The target is a lipoprotein from Verrucomicrobiota.

Target sequence: MAKSRSAYILLSMLFLLGACMENEKPVTLGMSLIDKKISMTKSKVNELNVEVYLISEEEATGELLAKAMDINSLEIGRAKQALTLGKDEAKLITFTFDTNVEMDLVTKFVIDFRKE

Starting nanobody, numbered sequentially along the chain: QVQLQESGGGLVQPGGSLRLSCAASGLTFSIFAMGWFRQAPGKEREFVAMIFWENGITDYADSVKGRFTISRDNGKNTVYLQMDSLKPEDTAVYYCAAAVEPPSRYKRPESYDSWGQGTQVTVSS

Modelled complex:
């Protein structure tokens, strides 16, 4: 049951990389967030805005950096947001990219974290 | 409006198992998270388990970790709580809860918009 559903979820995530319905462009967490035991349960990309819902098992205070990456995995834009989360707390965070970022060239977003 | 209906409660001996089900209806909604809370007589409603709908991430109260498993049916808005190795202290009314908006404190009852009527689980000899 769990392996079968997990495999289906994984296939769905891979399928979403090519799909244009929900999250046109994947949003992933970099290792710096994963190491802090911060998880993302939902993302939404709308024009210049990238919205993520983050949950944390532990307290975390620092700076989030969302990087807009092109097809060659080169960073072509970035946006910053402060993060303060208590244990078992969650937040909806919105990154707004500069209007000069060519969003049509963006294929994915990567979010990193720096402890303060 | 999300409506929730629990089922599967009952009387079971210590060490036994039960599986609770919760079906959500009201079809014009998006579920953000669903979960289970429980309330024993004279106690406040406490968090048991929850699942985030989009990517299936789960979390559990420490008191049930390793004994309870939350899961969902991808084809329906239904969650299940498999309860194994039941103890007398698990005796409570179990409530299904759903959030359609992102909660700030997902282990708190106040973060959930919709609730079922509850199903009794009694663990006794």
């Amino acid at each position: 049951m769990a392996k079968s559903r997990s495999a289906y979820i994984l296939l769905s995530m891979l399928f979403l990389l090519g799909a244009c319905m929900e999250n046109e462009k994947p949003v992933t967490l970099g290792m710096s967030l994963i190491d802090k035991k911060i998880s993302m349960t939902k993302s939404k990309v709308n024009e210049l805005n990238v919205e993520v819902y983050l949950i944390s098992e532990e307290e975390a205070t620092g700076e989030l950096l969302a990087k807009a990456m092109d097809i060659n995995s080169l960073e072509i834009g970035r946006a910053k947001q402060a993060l303060t989360l208590g244990k078992d707390e969650a937040k909806l965070i919105t990154f707004t990219f500069d209007t000069n970022v060519e969003m049509d060239l963006v294929t994915k977003f990567v979010i990193d974290f720096r402890k303060e | 409006q999300v409506q929730l209906q629990e089922s599967g409660g009952g009387l079971v001996q210590p060490g036994g198992s039960l599986r609770l089900s919760c079906a959500a209806s009201g079809l014009t909604f998006s579920i953000f998270a669903m979960g289970w809370f429980r309330q024993a007589p004279g106690k406040e409603r406490e968090f048991v388990a929850m699942i985030f709908w989009e990517n299936g991430i789960t979390d559990y109260a420490d008191s049930v970790k390793g004994r309870f498993t939350i899961s969902r049916d991808n084809g329906k808005n239904t969650v299940y709580l498999q309860m194994d190795s039941l103890k007398p202290e698990d005796t409570a009314v179990y409530y299904c809860a759903a959030a359609v908006e992102p909660p700030s404190r997902y282990k708190r009852p106040e973060s959930y918009d919709s609730w079922g009527q509850g199903t009794q689980v009694t663990v006794s000899s």

Every structure and every verdict on binding here comes from computation rather than experiment.

## Variant 1

We began in the binder's CDR3 with P to G at position 102, S to G at 104 and R to Y at 105. The modelled interface improved, making this the parent. Y105 traded a salt bridge to target E89 for a hydrogen bond, while binder F52, G102 and P103 lost contacts with target Y53. G104 kept the backbone hydrogen bond to target A90, and Y106 gained another to target D88. Better pairing along that strand may have outweighed the losses.

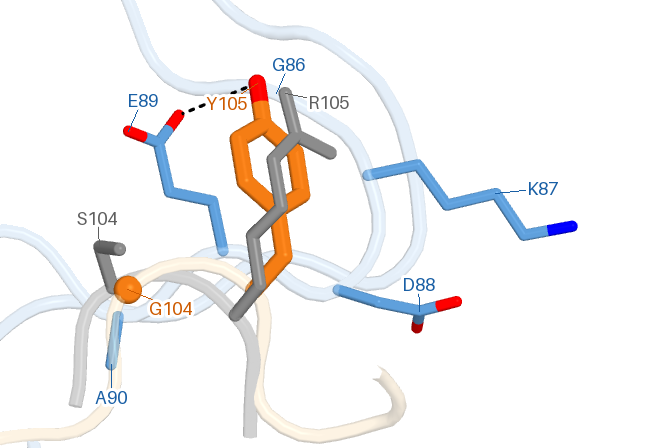
R to Y at 105 and S to G at 104, old side chains gray and new orange, with target D88, E89 and A90 in blue. In every panel, a dashed line is a polar contact in that particular model; the text follows the consensus of the predictions, so the two can differ.

## Variant 2

With N to K at position 55 in CDR2 and P to Q at 103, the modelled interaction got stronger, and both mutations were carried forward. K55 still lay against target M40 and T41 but lost a hydrogen bond to the M40 backbone. Where proline had touched target A90, Q103 reached K91 and L92 and hydrogen-bonded to the L92 backbone, plausibly extending the grip on that strand.

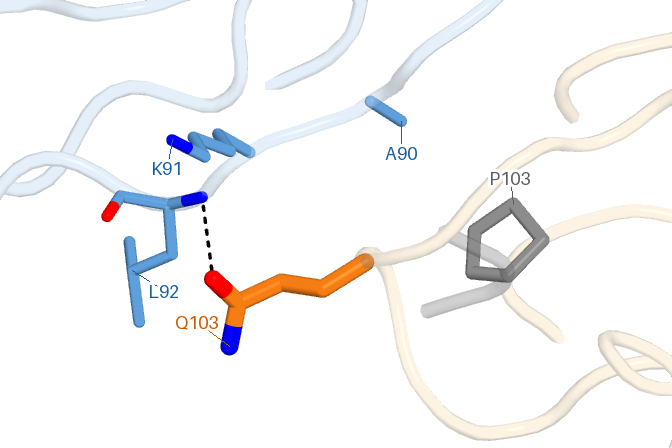
P to Q at 103 near target A90, K91 and L92, with the old binder laid onto the new pose.

## Variant 3

Next came F to Y at position 52 in CDR2 and G to V at 102. This scored far below the parent, with no reliable placement on the target. F52 had rested against target T41 and I55, where an added hydroxyl may fit poorly, though valine could also have disturbed CDR3.

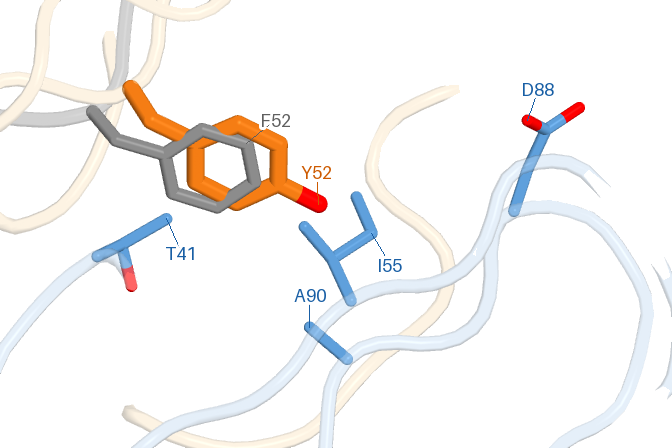
F to Y at 52 near target T41 and I55.

## Variant 4

G to D at position 102, G to R at 104 and K to V at 107 made the modelled interaction much weaker. No trustworthy complex emerged, but valine could not have preserved K107's salt bridge to target D88.

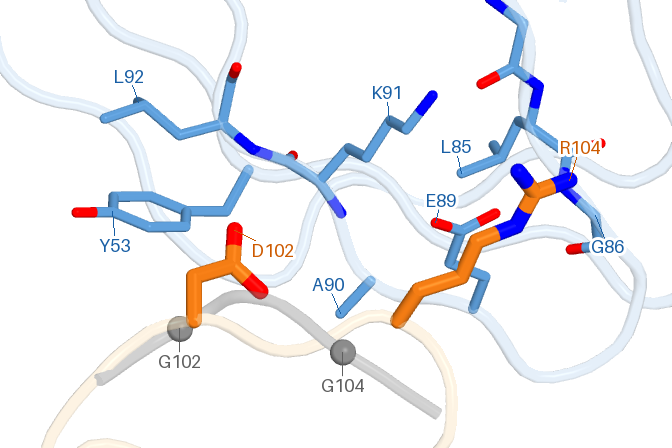
G to R at 104 and G to D at 102, overlaid on the parent's pose near target Y53, E89 and A90.

## Variant 5

After E to I at position 54 in CDR2, G to E at 104 and Y to F at 106, the modelled interface deteriorated sharply, leaving the pose uncertain. One acid had gone from beside target K42 and another had appeared near target E89, so charge may have mattered.

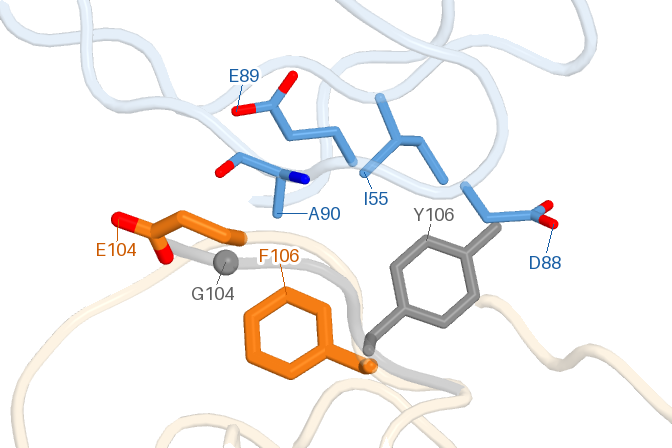
G to E at 104 and Y to F at 106, overlaid on the parent's pose near target D88, E89 and A90.

## Variant 6

This variant combined F to Y at position 32 in CDR1, F to S at 52 and E to N at 54. It scored far below the parent and could not be placed reliably. F32 had touched target K42 and Y53, and F52 target T41 and I55. Making both more polar may have spoiled that packing.

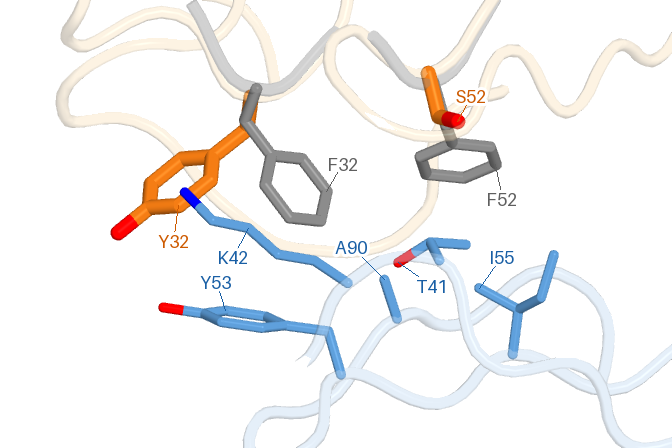
F to Y at 32 and F to S at 52, overlaid on the parent's pose near target K42, Y53 and I55.

## Variant 7

With F to V at position 32 and Y to D at 105, the modelled interaction got far weaker. No pose was dependable, but two contacting rings were gone, and D105 might have repelled target E89.

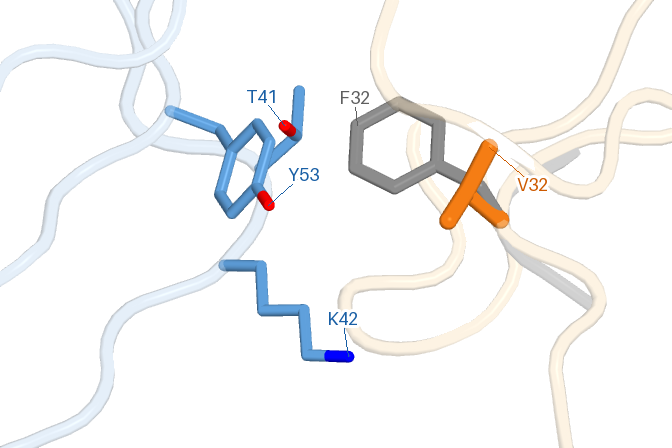
F to V at 32, overlaid on the parent's pose near target K42 and Y53.

## Variant 8

What about F to H at position 52, Y to F at 106 and K to I at 107? The modelled interface deteriorated badly, with no clear arrangement. Possible causes included a more polar ring beside target I55 and the missing positive partner for target D88.

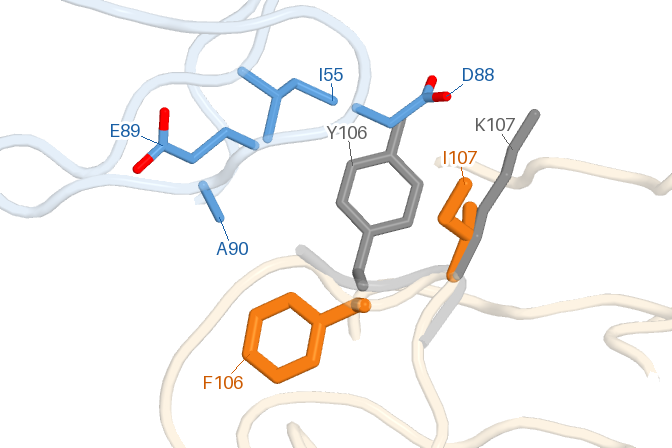
Y to F at 106 and K to I at 107, overlaid on the parent's pose near target I55 and D88.

## Variant 9

Q to P at position 103 with Y to F at 106 scored far below the parent. P103 touched target Y53 instead of K91 and L92, losing the L92 hydrogen bond. F106 shifted from target I55, D88 and E89 to A90, losing its backbone bond to D88. Both ends of the strand contact seemed to have loosened.

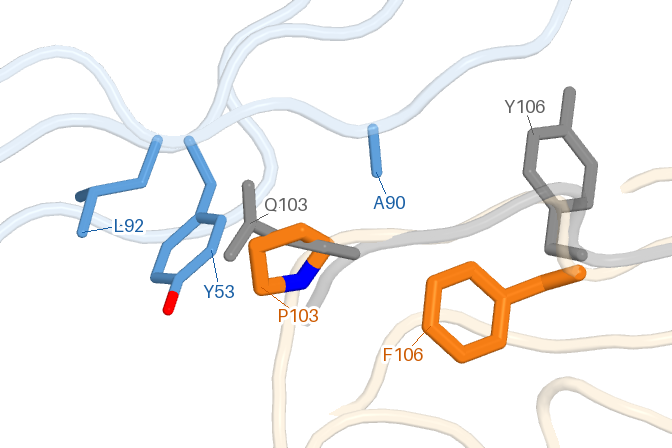
Q to P at 103 and Y to F at 106 near target Y53, A90 and L92, with the old binder laid onto the new pose.

## Variant 10

Then came D to Y at position 59 in CDR2, Y to D at 105 and Y to N at 106. The modelled interaction became much weaker, and the pose was unresolved. Removing D59's charge near target D88 might have helped, but apparently could not offset replacing two contacting tyrosines.

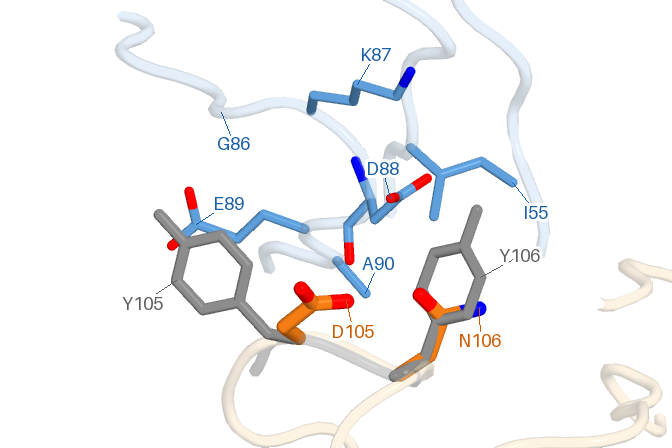
Y to N at 106 and Y to D at 105, overlaid on the parent's pose near target I55, D88 and E89.

## Variant 11

F to D at position 29 in CDR1, E to D at 54 and Y to F at 106 scored above the parent, and this variant replaced it. Position 29 made no lasting target contact before or after, and D54 stayed against target K42. F106 again moved to target A90 and lost its backbone bond to D88. Y105 gained contact with target D88 but lost its hydrogen bond to E89. These contacts did not explain the improvement.

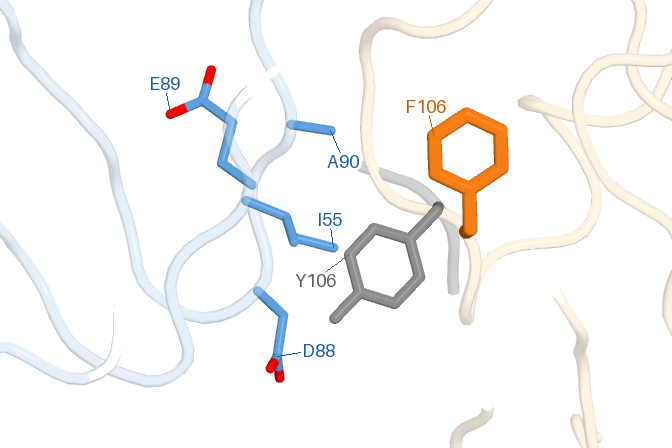
Y to F at 106 near target I55, D88, E89 and A90.

## Variant 12

On this parent, we tried D to G at position 54, Q to P at 103 and Y to R at 105. The modelled interface deteriorated greatly, with no convincing pose. Losing Q103's hydrogen bond to target L92 may have contributed, as may removing the acid beside target K42.

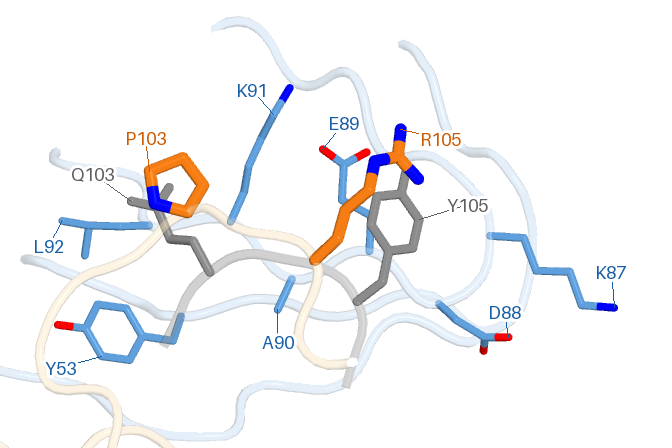
Q to P at 103 and Y to R at 105 near target E89, K91 and L92.

## Variant 13

F to R at position 106 and R to Q at 108, both in CDR3, left the modelled interaction far weaker and the placement doubtful. R108 had made no persistent target contact, so the likelier problem was a charge replacing the ring against target A90.

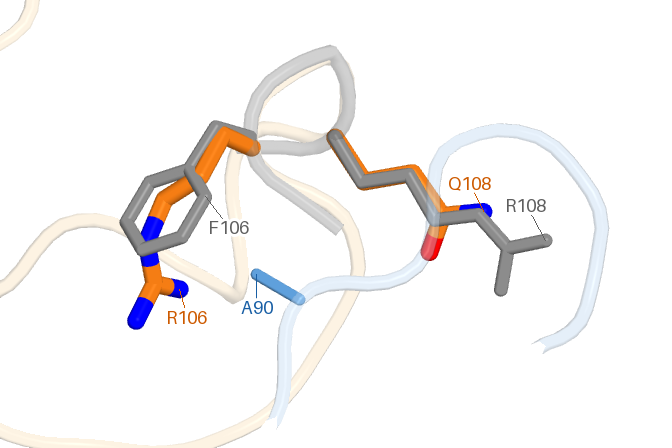
F to R at 106 and R to Q at 108, overlaid on the parent's pose near target A90.

## Variant 14

Pairing D to N at position 54 with Y to D at 105 scored far below the parent, without a credible pose. Y105 had lain against target D88 and E89, unpromising neighbours for aspartate, while N54 gave up the negative charge beside target K42.

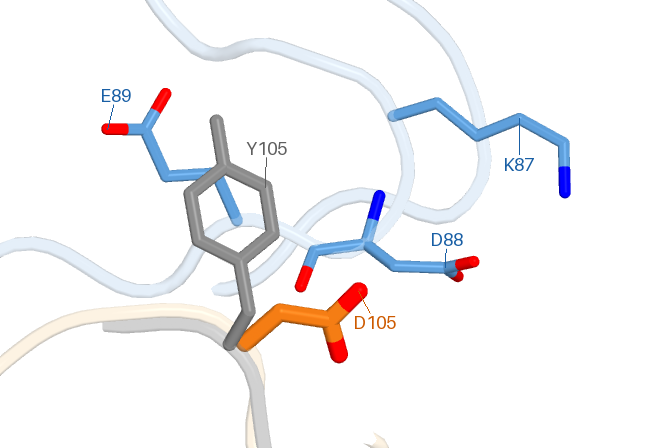
Y to D at 105, overlaid on the parent's pose near target D88 and E89.

## Variant 15

With I to Y at position 57 in CDR2, G to R at 104 and F to L at 106, the modelled interface deteriorated steeply. I57 had touched target T41, and the other two target A90. Altered bulk may have disrupted either patch, but no reliable structure showed which.

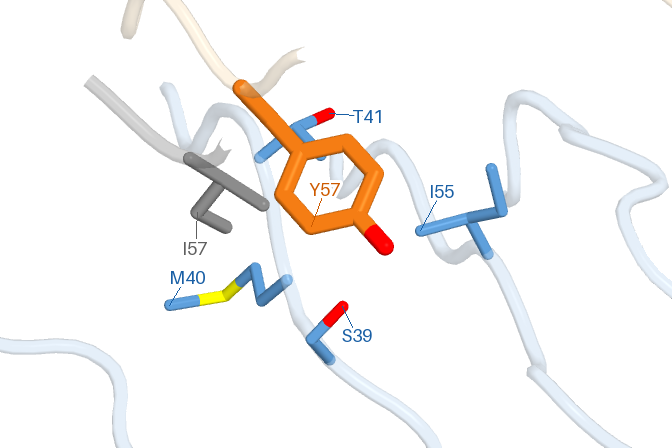
I to Y at 57 near target S39, M40 and T41.

## Variant 16

G to L at position 102, Q to P at 103 and G to R at 104 scored about level with the parent, which was retained. Where glycine had only grazed the target, L102 nestled against its Y53, A90, K91 and L92, perhaps compensating for Q103's lost contacts. R104 kept the backbone bond to target A90 and formed a salt bridge with E89, though close to positively charged K91. So glycine was not essential at either position.

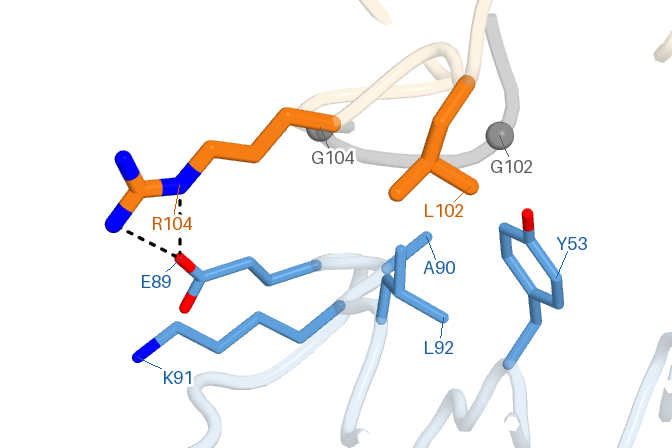
G to R at 104 and G to L at 102 near target Y53, E89 and K91.

## Variant 17

F to W at position 52, K to T at 55 and G to Y at 104 made the modelled interaction much weaker, with no settled pose. Larger rings may have crowded target T41, I55 or A90, and threonine may have fallen short of target M40.

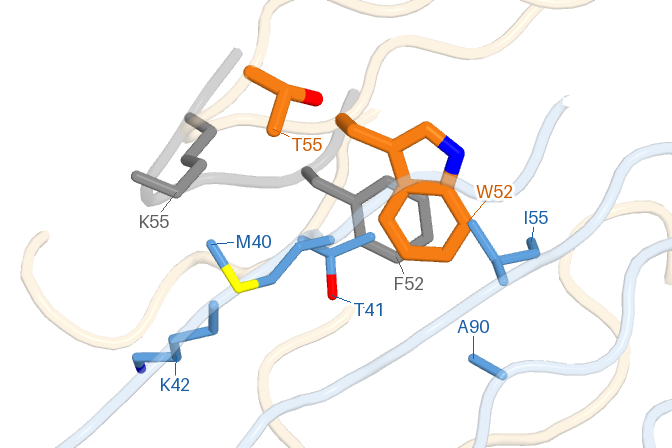
F to W at 52 and K to T at 55 near target M40, T41 and I55.

## What the predictions favored

The best design was variant 11, which also carried the mutations of variants 1 and 2. It scored far above the start, with moderate confidence in its predicted interface.

Final sequence: QVQLQESGGGLVQPGGSLRLSCAASGLTDSIFAMGWFRQAPGKEREFVAMIFWDKGITDYADSVKGRFTISRDNGKNTVYLQMDSLKPEDTAVYYCAAAVEGQGYFKRPESYDSWGQGTQVTVSS

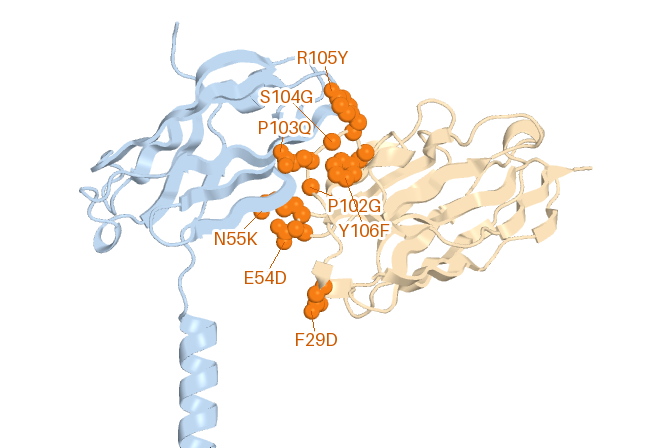
The final complex, target pale blue and binder pale orange, with side chains that differ from the start as orange spheres.

The predictions favored a CDR3 running along the target strand from D88 to L92. That meant Q103 hydrogen-bonding to L92, the backbone at 104 pairing with A90, aromatics at 105 and 106, and a positive K107 meeting D88. Glycines suited 102 and 104, although L102, P103 and R104 together did about as well. Alongside, the favored binder had F32 against target K42 and Y53, F52 against T41 and I55, an acid at 54 beside K42, and K55 and I57 against T41.

The predictions argued against aspartate at 105, non-aromatic residues at 106, and replacing F32, F52 or K107. Each of those mutations came with others, so these cautions remain inferences.